The target was a bacterial putative ATP-dependent zinc protease domain-containing protein.

Target sequence: MNQQNEPKMVIGCDEWCAFPSLNIPAIKARVDSGAKTSSMHAINIVRFSRDDESWVSFEVHPLQKNRKVTVHCEAQLVDQRVIKSSSGDKESRPVIRVPLSLGGVSWEAEVTLTNRDSMGYRMLLGREAMNGRILIDPEGLCLQGDRTKEALKELYPSSK

Starting minibinder sequence: SKELERLYRAFRRFLKRLNRRFQRALRLYREGKISAKEAIFLLWLLMVEGDKRHKELKRKAKKGDPRRKAVRRIFFRLMRDISLGINEIRRENQ

Folding the sequences together gives this model.
């Protein structure tokens, strides 16, 4: 596709994203141009095999300040990667590659899975996911659409 | 071939050593000799080492060989066991 001439999407510092293949219809990301690879806060990360390939299962609390909504996810593992923080601390993270939806557009993105929270955010959107697609408005919040409390209840029924 | 047999045997020995290091890290943690953070870091390194060596095996081994499937099954189980160990340590240390 000749996509080089399409205008970039303008996003704010926070944006609602989705990962349909993970059954995550809404997760708020902090936009972090200081991070190379996107990350998602995940717990109970378990390695397993499917069809002779490495896979990972994990749980996500996609809503901030809400640990009652839990999504159980599985994805093929594409890497087990060592990440060095700015403080020099090291962490090894599983990496998955899944379709990311933002602003009505979808594309494949690499996402690391981490047990470290990010000041309450469940997801950070990194440079690799934004390259060639995104301009950041530092004054903006949820420019591609906000999610009301009512909409989130519909997306995550409290059947649990 | 003799080269493939040596490859699978070396990988089995590597997995046995990796498992011993895993069990030792858990033992040291349970005995209070290393912190939860130290134990988790060691277990992460074991998964990285395991994945690296497993990628080398996949490249060199013959597809469809029952011996390849057998040693990879041991590898997958060990990776699962290590990930479960990390989860247990995290639960205990909230």
């Amino acid at each position: 596709m000749n996509q080089q001439n399409e205008p970039k999407m303008v996003i704010g510092c926070d944006e609602w994203c989705a990962f349909p293949s993970l059954n995550i219809p809404a997760i708020k990301a902090r936009v972090d141009s200081g991070a190379k690879t996107s990350s998602m806060h995940a717990i109970n990360i378990v390695r397993f095999s499917r069809d002779d390939e490495s896979w990972v299962s994990f749980e996500v609390h996609p809503l901030q300040k809400n640990r009652k909504v839990t999504v159980h996810c599985e994805a093929q593992l594409v890497d087990q990667r060592v990440i060095k923080s700015s403080s020099g601390d090291k962490e090894s993270r599983p990496v998955i590659r899944v379709p990311l939806s933002l602003g009505g557009v979808s594309w494949e993105a690499e996402v690391t899975l981490t047990n470290r929270d990010s000041m309450g955010y469940r997801m950070l959107l990194g440079r690799e996911a934004m390259n060639g697609r995104i301009l950041i408005d530092p004054e903006g919040l949820c420019l591609q659409g906000d999610r009301t409390k009512e909409a989130l209840k519909e997306l995550y029924p409290s059947s649990k | 071939s003799k080269e493939l047999e040596r490859l699978y045997r070396a990988f089995r020995r590597f997995l046995k050593r990796l498992n011993r290091r895993f069990q030792r890290a858990l033992r040291l943690y349970r005995e209070g000799k290393i912190s939860a953070k130290e134990a988790i870091f060691l277990l992460w390194l074991l998964m990285v080492e395991g994945d690296k060596r497993h990628k080398e095996l996949k490249r060199k081994a013959k597809k469809g060989d029952p011996r390849r499937k057998a040693v990879r099954r041991i590898f997958f189980r060990l990776m699962r066991d290590i990930s479960l160990g990390i989860n247990e340590i995290r639960r205990e240390n909230q």

Nothing was measured in the laboratory; all structures and effects on binding are computed predictions.

## Round 1: Ser83 to Trp

Binder Ser83, in helix 3, lay against target Val46 and Arg47 and hydrogen-bonded to the Arg47 backbone. Changing it to Trp greatly reduced predicted binding, and the starting design was retained. The variant could not be placed reliably on the target, probably because an indole is too large for a site so near the target's backbone.

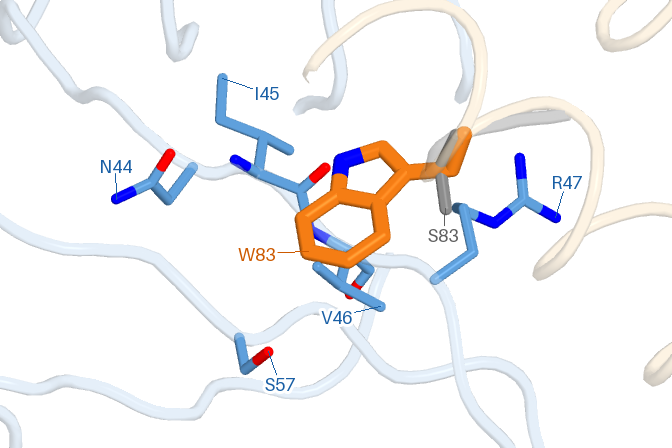
Ser83 (gray) to Trp (orange), overlaid on the earlier pose, with target residues including Val46 and Arg47 in blue. Here and below, any dashes link polar atoms that lie close in one sampled model; the description keeps to bonds found in a majority of the models.

## Round 2: Ser83 to Met

The same serine, with its hydrogen bond to target Arg47, was replaced by Met. Predicted binding was again sharply reduced, and no dependable bound arrangement emerged. As even a flexible side chain was not tolerated, the position may require small size, a hydroxyl group or both.

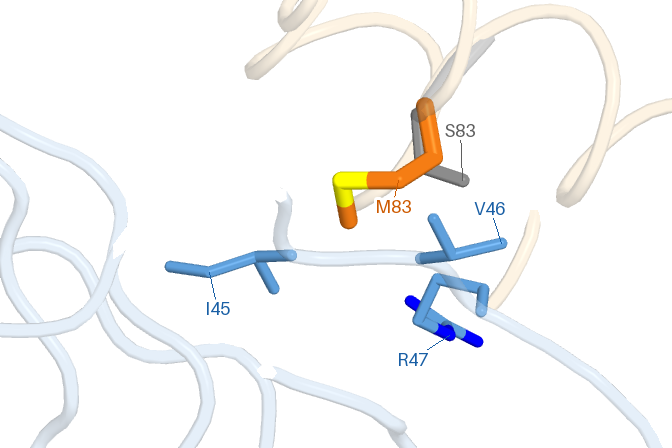
Ser83 to Met, overlaid on the earlier pose beside target Ile45, Val46 and Arg47.

## Round 3: Met47 to Tyr

Binder Met47, in helix 2, rested against Gln80 in a target strand. With Tyr in its place, predicted binding was greatly reduced and the binder's position became uncertain. A rigid ring may not fit where methionine could bend to follow the surface.

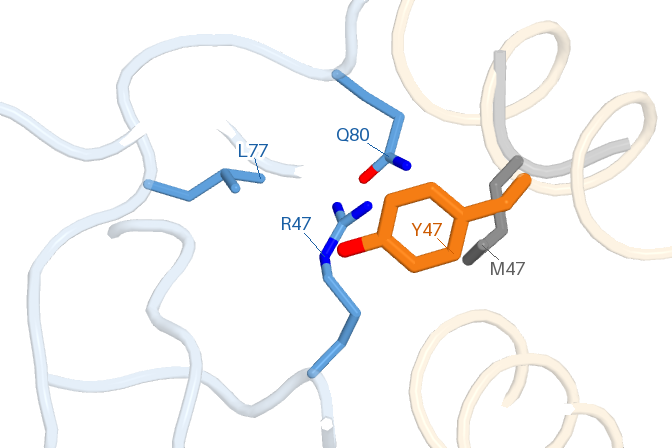
Met47 to Tyr, overlaid on the earlier pose near target Arg47, Leu77 and Gln80.

## Round 4: Leu84 to Phe

Leu84, in binder helix 3, made a hydrophobic contact with target Val46. Substitution by Phe caused a large reduction in predicted binding. No reliable complex was obtained, but since both residues are nonpolar, size or shape was the likely difficulty.

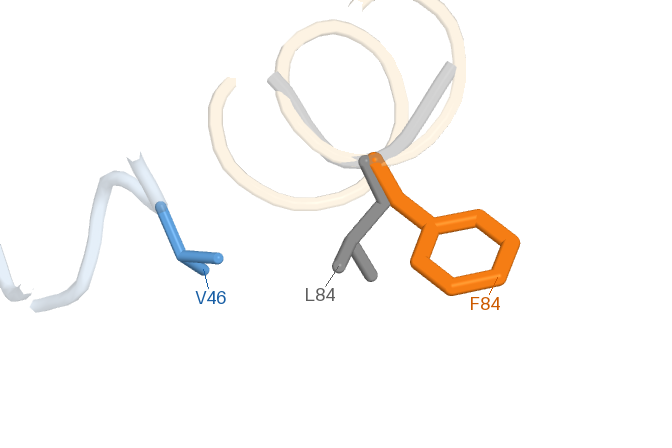
Leu84 to Phe, overlaid on the earlier pose next to target Val46.

## Round 5: Arg90 to Thr

Binder Arg90, late in helix 3, leaned on Asn115 in a target loop. Thr left predicted binding essentially unchanged and was not adopted. It hydrogen-bonded to Asn115, while binder Phe41 gained a contact with target Glu91. These interactions may simply have offset the loss of the arginine's packing.

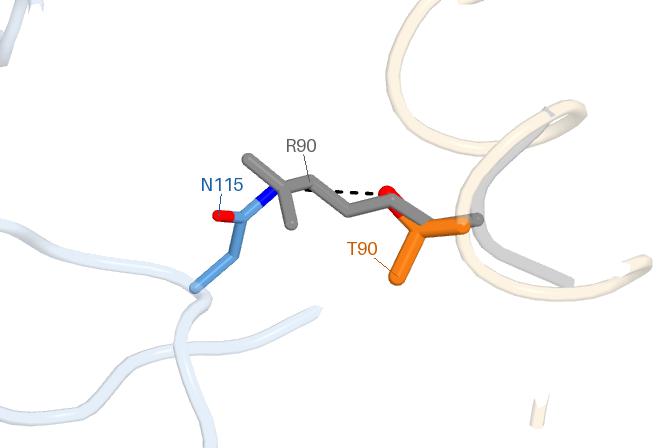
Arg90 to Thr, with target Asn115.

## Round 6: Met79 to Asp

Met79, in binder helix 3, lay along target Arg47. Predicted binding was much reduced by Asp, and the modelled complex was unreliable. Although aspartate can pair with arginine, it probably could not replace the nonpolar surface that the longer methionine supplied.

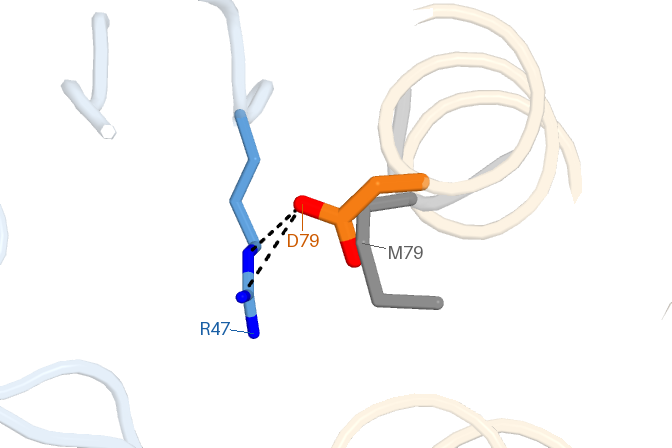
Met79 to Asp, with target Arg47.

## Round 7: Arg80 to Trp

Binder Arg80, in helix 3, touched target Val46. Introducing Trp strongly reduced predicted binding and left the binding mode unresolved. The broad indole may have crowded a surface that accommodated arginine's slender chain.

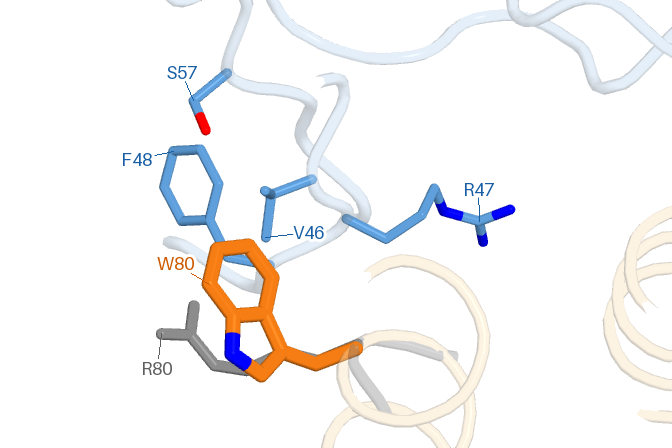
Arg80 to Trp, overlaid on the earlier pose near target Val46, Arg47, Phe48 and Ser57.

## Round 8: Arg80 to Pro

The same arginine beside target Val46 was next changed to Pro. The reduction in predicted binding was again large, with no trustworthy placement of the binder. Proline lacks the backbone NH that a helix uses, so it may have distorted helix 3 as well as removing the arginine's contact.

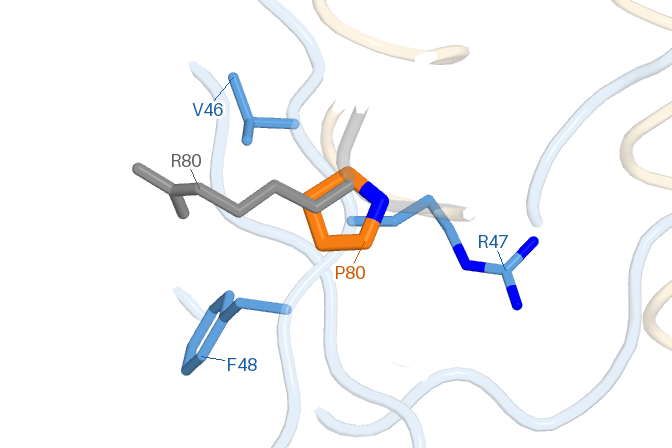
Arg80 to Pro, overlaid on the earlier pose near target Val46, Arg47 and Phe48.

## Round 9: Ile74 to Leu

Ile74, in binder helix 3, had no consistent contact with the target. Predicted binding was about the same with Leu, and the starting design remained the best design so far. Leucine likewise made no lasting contact, so this conservative exchange probably left the interface undisturbed.

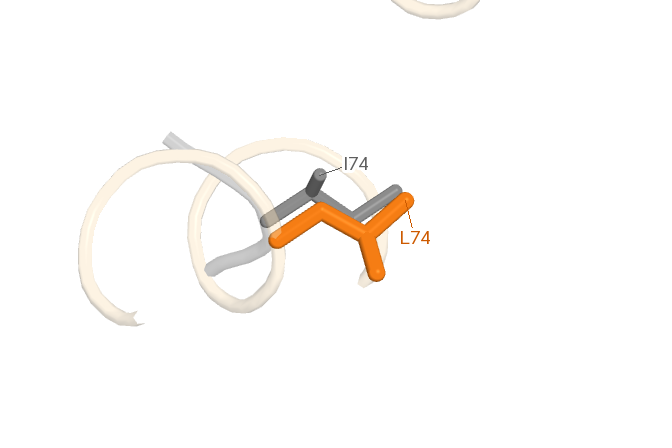
Ile74 to Leu, with no target residue near enough to be drawn.

## Round 10: Asp51 to Asn

Binder Asp51, in helix 2, formed a salt bridge with target Arg47. Its replacement by Asn greatly reduced predicted binding, and no new contacts could be assigned with confidence. Asparagine is similar in size but neutral, which points to the negative charge as the important feature.

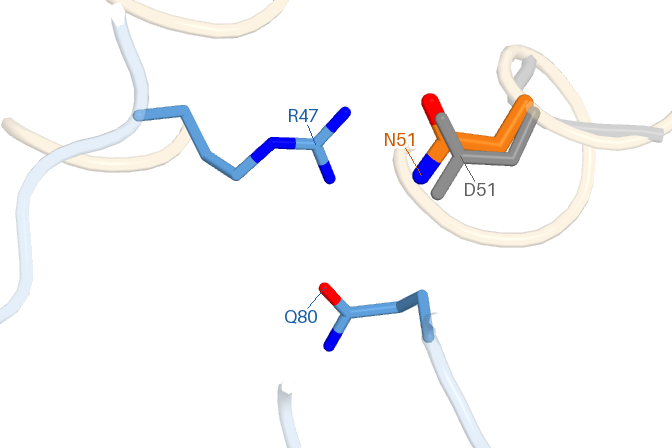
Asp51 to Asn, overlaid on the earlier pose near target Arg47 and Gln80.

## Round 11: Phe76 to Glu

Phe76, in binder helix 3, covered target Ser49, Asp52, Glu53 and Ser54. When it became Glu, predicted binding was severely reduced and the geometry of the complex was doubtful. Likely causes were the loss of the ring's broad surface and repulsion from the two acidic target residues.

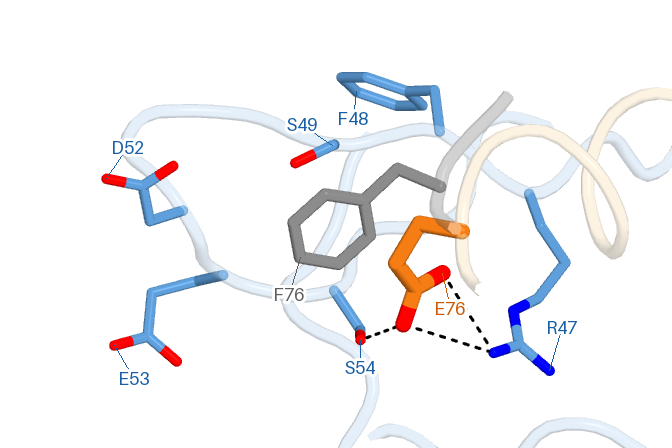
Phe76 to Glu, with target residues including Ser49, Asp52, Glu53 and Ser54.

## Round 12: Arg91 to His

Binder Arg91, near the end of helix 3, only grazed Asn44 in a target loop. Changing it to His reduced predicted binding. The histidine formed a hydrogen bond to Asn44, so the contacts did not explain the loss.

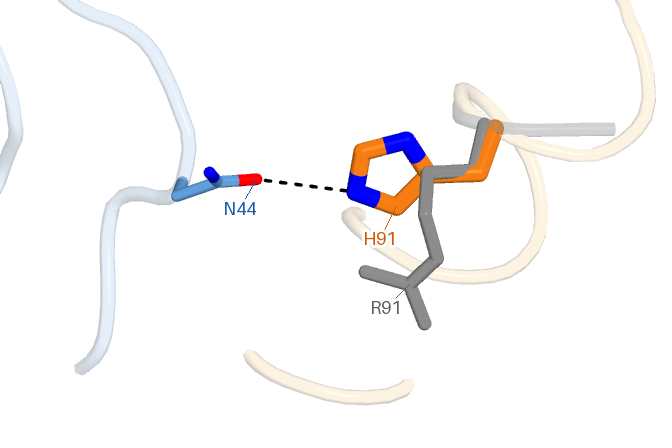
Arg91 to His, with target Asn44.

## Round 13: Phe75 to Trp

Phe75, in binder helix 3, made marginal contact with target Arg47 and Ser54. Trp reduced predicted binding by a wide margin, leaving the starting sequence as the best design so far. The variant had no well-defined position on the target. Its larger ring might have displaced neighbouring binder side chains around target Arg47.

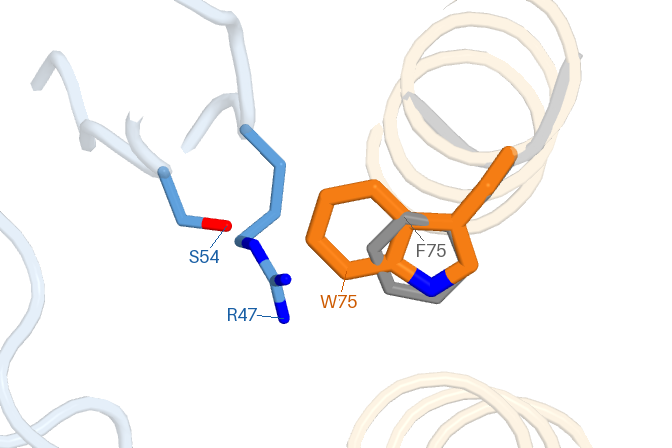
Phe75 to Trp, overlaid on the earlier pose near target Arg47 and Ser54.

## Round 14: Arg90 to Tyr

Binder Arg90, which rested on target Asn115, was changed to Tyr. Predicted binding improved, and the variant became the best design so far. Tyrosine contacted the same asparagine. Its flat ring may have offered the amide a better surface than either the flexible arginine or the short threonine of round 5.

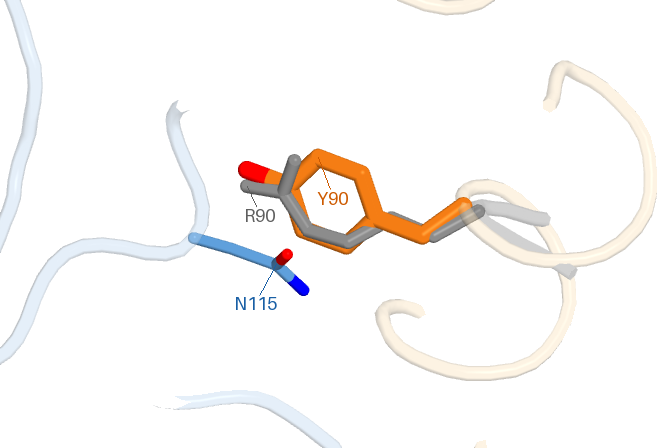
Arg90 to Tyr, with target Asn115.

## Round 15: Lys37 to Ser

In the design carrying Tyr90, Lys37 of binder helix 2 formed a salt bridge with target Asp89. Substituting Ser left predicted binding effectively unchanged, and Lys was kept. Serine made no persistent target contact, suggesting that this ion pair contributed little.

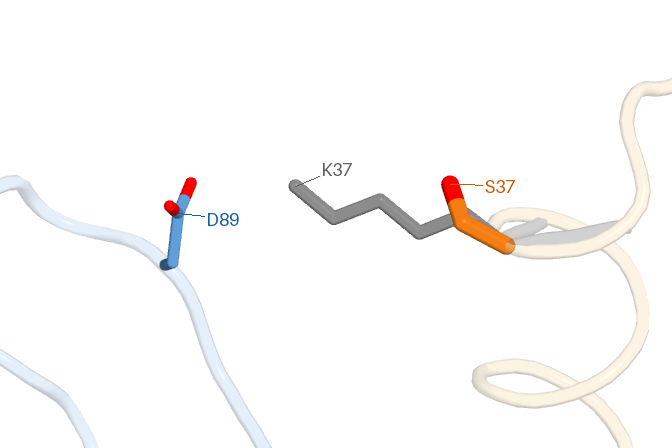
Lys37 to Ser, with target Asp89.

## Round 16: Arg72 to Gly

Binder Arg72, in helix 3, formed a salt bridge with Asp52 in a target loop and a hydrogen bond to its backbone. Gly improved predicted binding and was carried forward with Tyr90. The glycine did not consistently touch the target, so the contacts did not account for the gain. Possibly, holding the long arginine against the loop had cost more than its interactions returned.

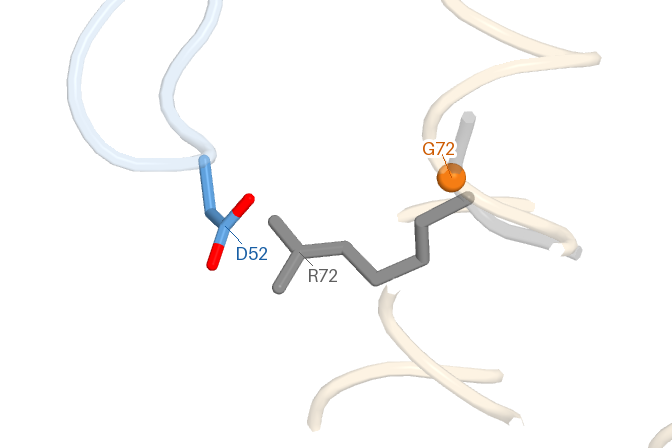
Arg72 to Gly, with target Asp52.

## Round 17: Trp44 to Gln

Trp44, in binder helix 2, lay over target Glu91 and Ser92 and hydrogen-bonded to the Ser92 backbone. With Gln, predicted binding improved over the best design so far, and the substitution was kept. Glutamine preserved both interactions with Ser92, while binder Phe41 gained a contact with target Glu91. The smaller side chain may have let the helix settle better against this strand, although the same Phe41 contact had appeared in round 5 without a net benefit.

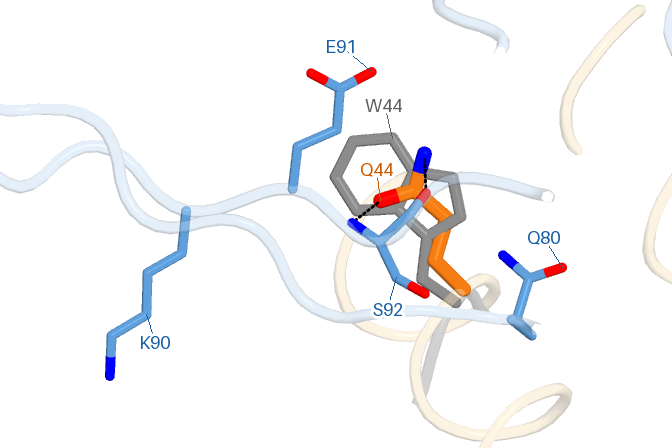
Trp44 to Gln, with target Gln80, Lys90, Glu91 and Ser92.

## Final design and interface preferences

The best design overall combined Trp44 to Gln, Arg72 to Gly and Arg90 to Tyr. Its predicted binding was greatly improved over the start, and its interface was modelled with confidence.

Final sequence: SKELERLYRAFRRFLKRLNRRFQRALRLYREGKISAKEAIFLLQLLMVEGDKRHKELKRKAKKGDPRRKAVGRIFFRLMRDISLGINEIYRENQ

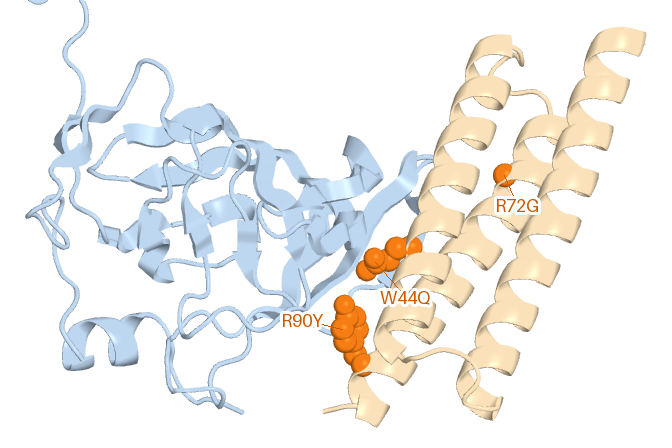
The final complex, with the target in pale blue, the binder in pale orange and side chains that differ from the start as orange spheres.

The predictions favored a binder that fitted closely around the target strand bearing Val46 and Arg47. On the binder, this meant a negative charge at position 51 and a flexible nonpolar Met79 against target Arg47, a small Ser83 at that residue's backbone, and an aliphatic Leu84 on target Val46. Binder Phe76 supplied an aromatic face to the patch around target Asp52 and Glu53, and binder Met47 a pliable contact with target Gln80. Binder Val48, Lys58 and Asn87 also contacted the target but were not varied.

The predicted gains lay around this core, with an aromatic Tyr at binder position 90, a slimmer hydrogen-bonding Gln at 44 and Gly in place of Arg at 72. The predictions argued against bulkier side chains at binder positions 47, 75, 80, 83 and 84, acidic residues at 76 and 79, Pro at 80, His at 91 and loss of the charge at 51.